# A helical minibinder against Proteus mirabilis PMI2039

The binder covers a stretch of β-sheet and neighbouring loops on PMI2039, a UPF0231 protein from Proteus mirabilis. This surface mixes acidic side chains with exposed aromatic rings and methionines.

Target sequence: MDYEFQRDLTGGILARFSMDHEAIGYWLNDEIQGDISLIDQILTEMDEVKGSEKQWQLIGKEYSLSIDDEEIMVRANTLHFETDDLEEGMSYYDNESIAFCGLDDFATMLQKYRLFILENRRS

Starting binder sequence: MIELLKRKFEIAQKRFGNTPYKGVVKAFEQIYQSALSAFKAGEKASTKALKKERRQLAKQFNMKEQKFLAHLVMDMVEIVQKINANQ

In silico complex, binder last:
């Protein structure tokens, strides 16, 4: 899993991820948006899940995060309760809209993202 | 909500039913019936077994199929969670 972080022209943070992990970048950009408090909550929840039977999830507006002892999953929200057609369900299952990651790699990535945010907030 | 869950099981039948992966359909059926039984008893259905089974089944697939399977499973998980919240 390869990734990079940069500032955009508005001072916002943009993340880009390599093939098979694009959804993690979309989730960071659309749901987290450099929120240190939320990053710290997620890191804490990951520590509580690691080595246990616990599971944790964060359902966002556009993307959801799922955590268990073996993997992280990020995916675009695909359910539309007003439409339950089989054809529609299959059309929402994009390869770029879901990603898997190991817990250690995800925690390392979040810590680097967190550091990037703080180093670029100069007083 | 139960009808939406049944539709997700039917997607699994359509995608994997005529393939060497018939064990996938059986796993989905067992989970659907277990959830239905819990809901008839007024109980909350568990999603942990479904998530674990997905990872075991995924070992036989390329990444594209793993992602399709994960989308389908996590839709079922979300539906079950929504039903549980309403009980």
């Amino acid at each position: 899993m390869d990734y990079e972080f940069q500032r955009d022209l508005t001072g916002g943070i943009l993340a880009r991820f390599s093939m098979d992990h694009e959804a993690i970048g979309y989730w960071l950009n659309d749901e987290i948006q450099g929120d240190i408090s939320l990053i710290d909550q997620i890191l804490t929840e990951m520590d509580e899940v690691k080595g246990s039977e616990k599971q944790w999830q964060l359902i966002g507006k556009e993307y959801s995060l799922s955590i268990d002892d073996e993997e992280i999953m990020v995916r675009a929200n695909t359910l539309h309760f007003e439409t339950d057609d089989l054809e529609e369900g299959m059309s929402y299952y994009d390869n770029e809209s879901i990603a898997f990651c190991g817990l250690d790699d995800f925690a390392t990535m979040l810590q680097k993202y967190r550091l990037f945010i703080l180093e670029n907030r100069r007083s | 909500m139960i009808e939406l869950l049944k539709r997700k099981f039917e997607i699994a039948q359509k995608r994997f039913g005529n393939t060497p992966y018939k064990g996938v359909v059986k796993a989905f059926e067992q989970i659907y019936q277990s959830a239905l039984s819990a809901f008839k008893a007024g109980e909350k259905a568990s999603t942990k077994a479904l998530k674990k089974e997905r990872r075991q089944l995924a070992k036989q697939f390329n990444m594209k199929e793993q992602k399709f399977l994960a989308h389908l499973v996590m839709d079922m998980v979300e539906i079950v969670q929504k039903i549980n919240a309403n009980q």

Binder helix 4 initially runs across target M73, R75, Y93 and F100. Helix 3 faces the target's acidic D68, E70 and E71, while helix 1 reaches the loop around target M90. All structures and effects described here come from structure prediction, with no binding measurements behind them. Each variant is made from, and compared with, the best design so far, called the template.

## Helix 4 and its flanking contacts

The variant combining K51H, K67I and L72W has far weaker predicted binding. Binder K67 forms a salt bridge with target D20 and hydrogen bonds to the target backbone at D20, N95 and I98, none of which isoleucine can supply. Binder H51 loses the hydrogen bond to target Q55, W72 adds contact with target F81, and the binder shifts. Losing the K67 network is a plausible cause, although no substitution is isolated.

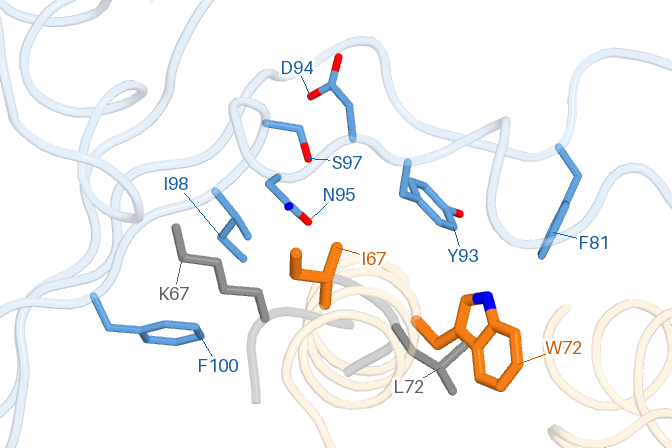
K67I and L72W near target F81, Y93, N95 and I98, with old side chains in gray, new ones in orange and target residues in blue. Only one of the repeated predictions is pictured each time, with dashes for its possible hydrogen bonds; the text goes by what most predictions agree on, which may be fewer bonds.

H71V alone underperforms the template in silico. The histidine lies against target R75, Y93 and I98 and hydrogen bonds to target S97 and the D94 backbone. Valine instead meets target L79 and H80 as the binder moves, suggesting that a branched, nonpolar side chain fits this partly polar site poorly.

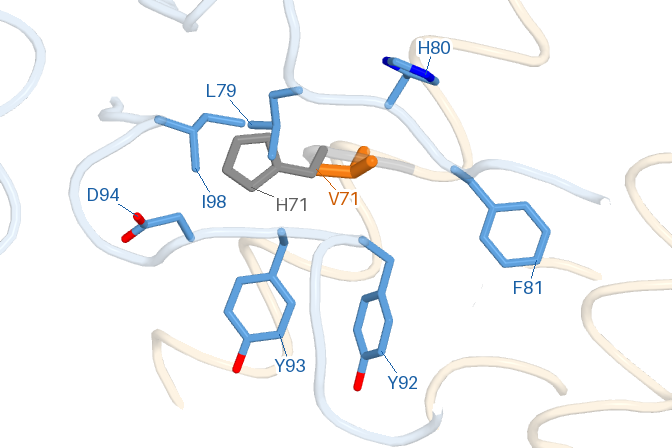
H71V with target L79, H80, Y93, D94 and I98.

With I11K, K51R and E78Q together, predicted binding is probably weaker. Binder residue 11 moves from target M90 to Y93, while R51 preserves the hydrogen bond to target Q55. At binder position 78, the salt bridge to target R75 becomes a hydrogen bond. Either the lost methionine contact or the lost charge pair could contribute.

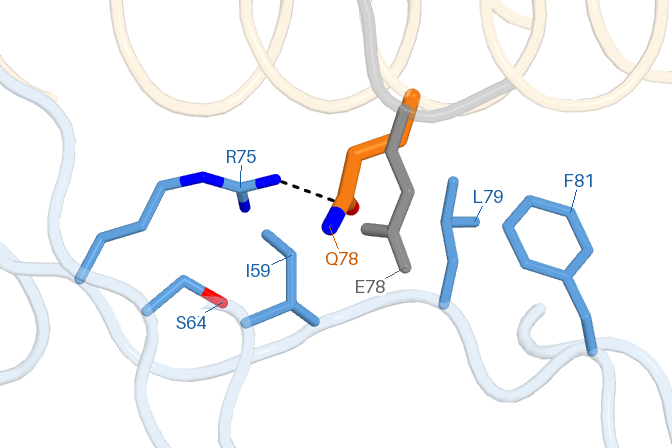
E78Q beside target R75, L79 and F81.

Pairing F68H with K82R weakens predicted binding. Binder F68 rests on target Y93, whereas the smaller, more polar histidine contacts target Y92. Binder R82 lies against target F81 as lysine does, so the altered ring contact is the likelier cause.

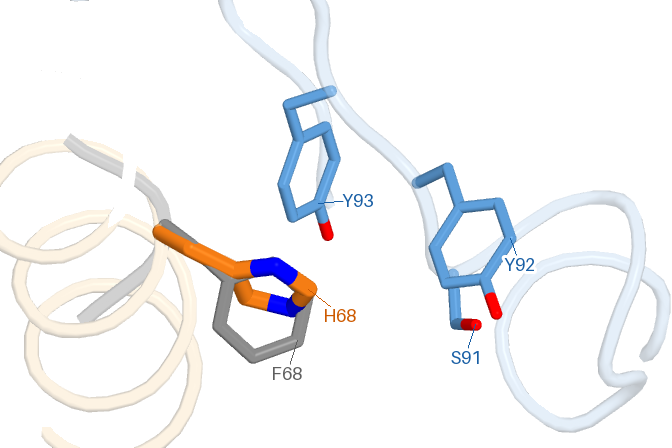
F68H next to target S91, Y92 and Y93.

K82Q by itself leaves predicted binding about the same. Glutamine retains the contact with target F81, which suggests that the ring needs only the side chain's carbon stem and gains little from its charge. The starting design remains the template.

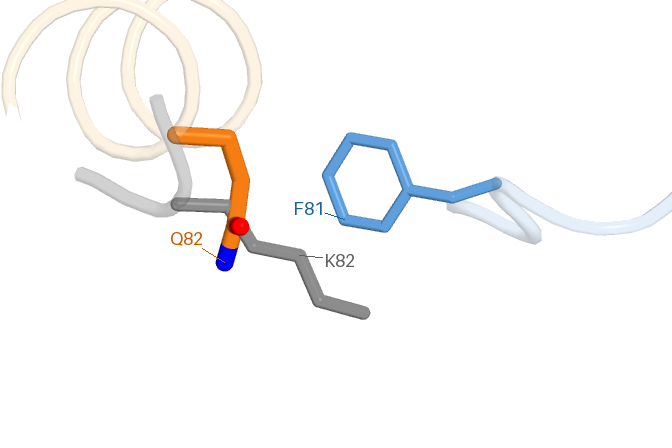
K82Q and target F81.

## Helices 1 and 3 on either side of helix 4

The I11L and K51R variant performs on a par with the template in silico and is not retained. Leucine covers target M90 as isoleucine does. Arginine keeps the hydrogen bond to target Q55 and adds one to target S66, without an apparent net benefit.

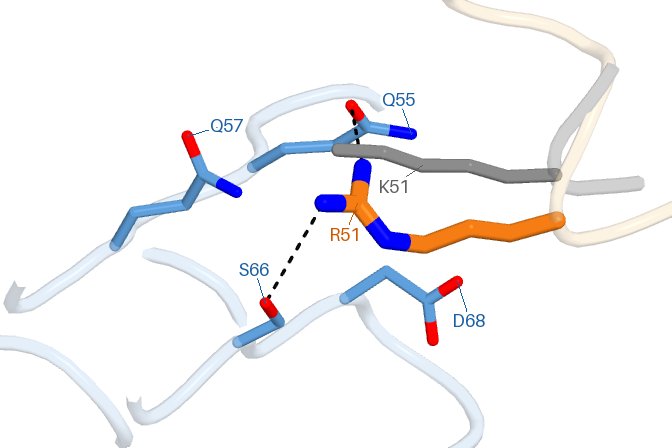
K51R among target Q55, Q57, S66 and D68.

I11V with F16W gives stronger predicted binding, and this variant becomes the template. Binder F16 has no persistent contact with the target, but the larger tryptophan reaches target M90 and Y93. Binder residue 11, now shorter, moves from target M90 to E87. Better coverage of the loop's hydrophobic side chains may explain the gain, which cannot be assigned to either substitution alone.

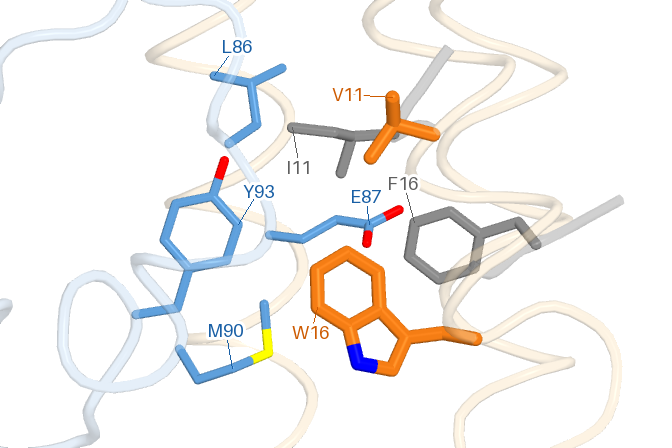
I11V and F16W with target L86, E87, M90 and Y93.

## Helix 4 between target D20 and R75

Predicted binding is far weaker when K51Q accompanies K67F. Phenylalanine still lies against target D20, N95, I98 and F100, but cannot donate lysine's hydrogen bonds to the backbone there. Binder Q51 loses the bond to target Q55 and only grazes target M73. As with K67I, the result suggests that filling this site is no substitute for satisfying its polar groups.

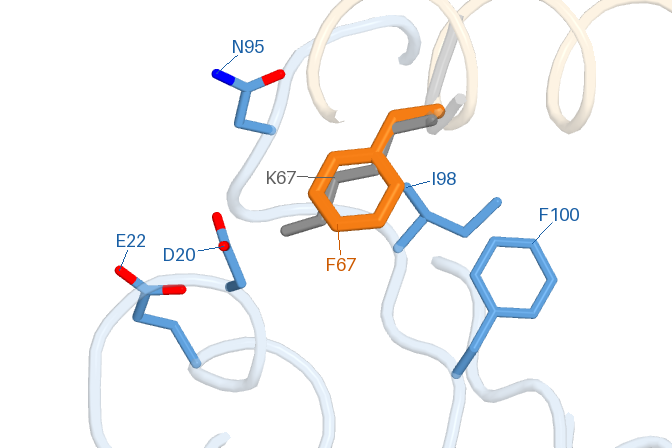
K67F among target D20, N95, I98 and F100.

E78Q, now on its own, slightly outperforms the template in silico and is carried forward. Glutamine exchanges the salt bridge with target R75 for a hydrogen bond and also settles against target L79 and F81. The charge pair therefore seems dispensable. The probable loss in the earlier E78Q variant may reflect its other substitutions or its different template.

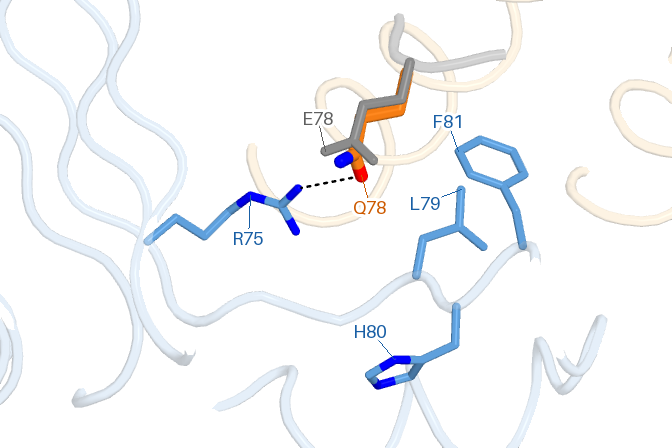
E78Q with target R75, L79, H80 and F81.

Combining M63R and M74V makes predicted binding far weaker. Binder residue 63 gives up its contact with target F100 for a salt bridge to target D20. Binder V74 still touches target M73 and R75, so the contacts do not readily explain so large a loss. Valine is shorter than methionine and less favorable in a helix, either of which could matter.

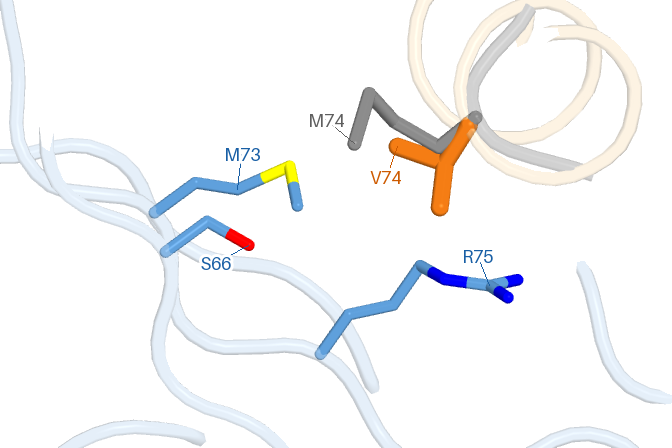
M74V facing target S66, M73 and R75.

## The target's Y93 loop and the acidic margins

The K8F, K48L and H71N variant shows slightly stronger predicted binding and becomes the template. Binder F8 trades a hydrogen bond to target Y93 for wider nonpolar contact across target L79, L86 and M90. Binder L48 stays against target E53 and Q55 and reaches D68, but loses lysine's polar bonds to E53. Binder N71 touches target Y93 without histidine's hydrogen bonds. The added hydrophobic burial may offset these polar losses.

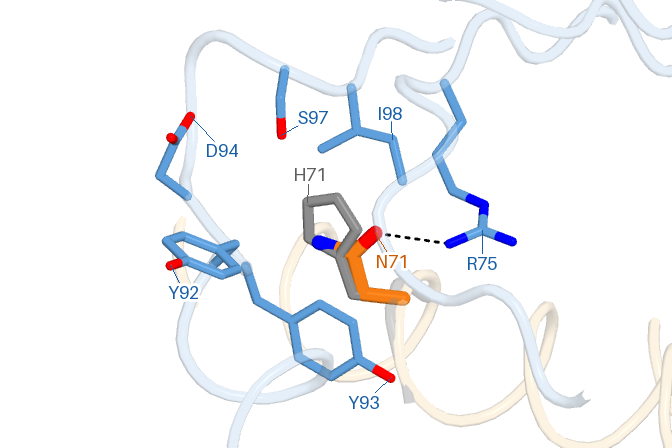
H71N near target R75, Y93, D94, S97 and I98.

F68W together with N71V underperforms by a wide margin in silico. Both template residues contact target Y93, but the variant has no reliably predicted placement, so its new contacts cannot be assessed. Valine at binder position 71 is also unfavorable in the earlier single substitution, although the bulky tryptophan may contribute here.

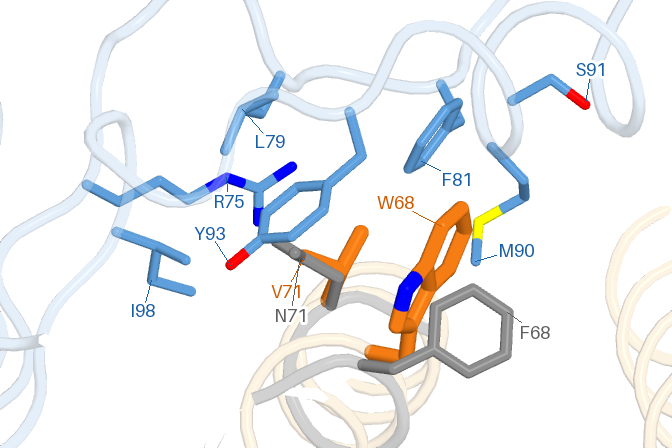
F68W and N71V with target R75, M90, Y93 and I98.

W16L plus K51H produces little change in predicted binding, and the template stands. Binder L16 loses tryptophan's contacts with target M90 and Y93, and H51 only brushes target Q55 and D68. New contacts from binder A12 to target M90 and from binder R15 to target E87 may compensate. Neither W16 nor the K51 hydrogen bond appears essential here, which points further to position 67 in the earlier variants that change both lysines.

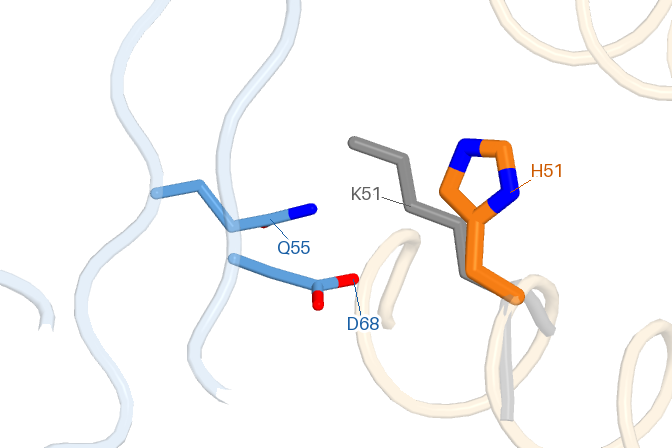
K51H beside target Q55 and D68.

The variant carrying A12V and M63K outperforms the template in silico and replaces it. Binder residue 12 makes only glancing contact with target M90 before and after. Binder K63 replaces methionine's contacts at target D20 and F100 with a salt bridge to D20, while binder R7 and R15 gain polar bonds to target E87 and the M90 backbone, respectively. Because the unfavorable M63R and M74V variant also bridges to D20, that bridge alone does not account for the outcome. The difference may lie in lysine's fit or in the partner substitutions.

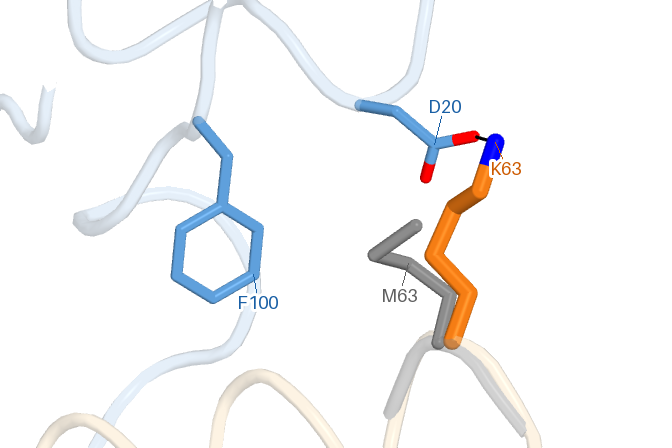
M63K with target D20 and F100.

## The resulting interface

This last variant is the best overall, with far stronger predicted binding than the starting design and a confidently modelled interface. It carries K8F, I11V, A12V, F16W, K48L, M63K, H71N and E78Q.

Final binder sequence: MIELLKRFFEVVQKRWGNTPYKGVVKAFEQIYQSALSAFKAGEKASTLALKKERRQLAKQFNKKEQKFLANLVMDMVQIVQKINANQ

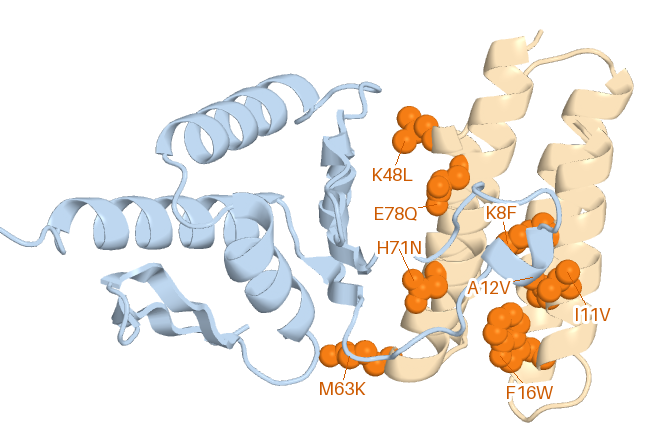
The final complex, with the target in pale blue, the binder in pale orange and side chains that differ from the start as orange spheres.

The predictions favor a helix 4 that combines precise polar contacts with nonpolar cover. Lysine suits binder position 67, where it bonds to target D20 and nearby backbone, and K63 joins it in the best design. Binder F68 covers target Y93, and binder M74 spans target M73 and R75. Position 71 accommodates polar histidine or asparagine, glutamine is slightly preferred at 78, and 82 needs no charge. Binder D75 pairs with target R75, and binder R54 and R55 meet the acidic patch around target E71, though these positions are untested.

On helix 1, the favored designs place hydrophobic F8, V11 and W16 along the target loop from L86 to Y93, with basic R7 and K14 beside target E87. Binder positions 16 and 51 show some tolerance. The predictions argue against valine at binder position 71 and, on the less direct evidence of combined substitutions, against hydrophobic replacements for K67, histidine or tryptophan at 68, and the pairing of R63 with V74.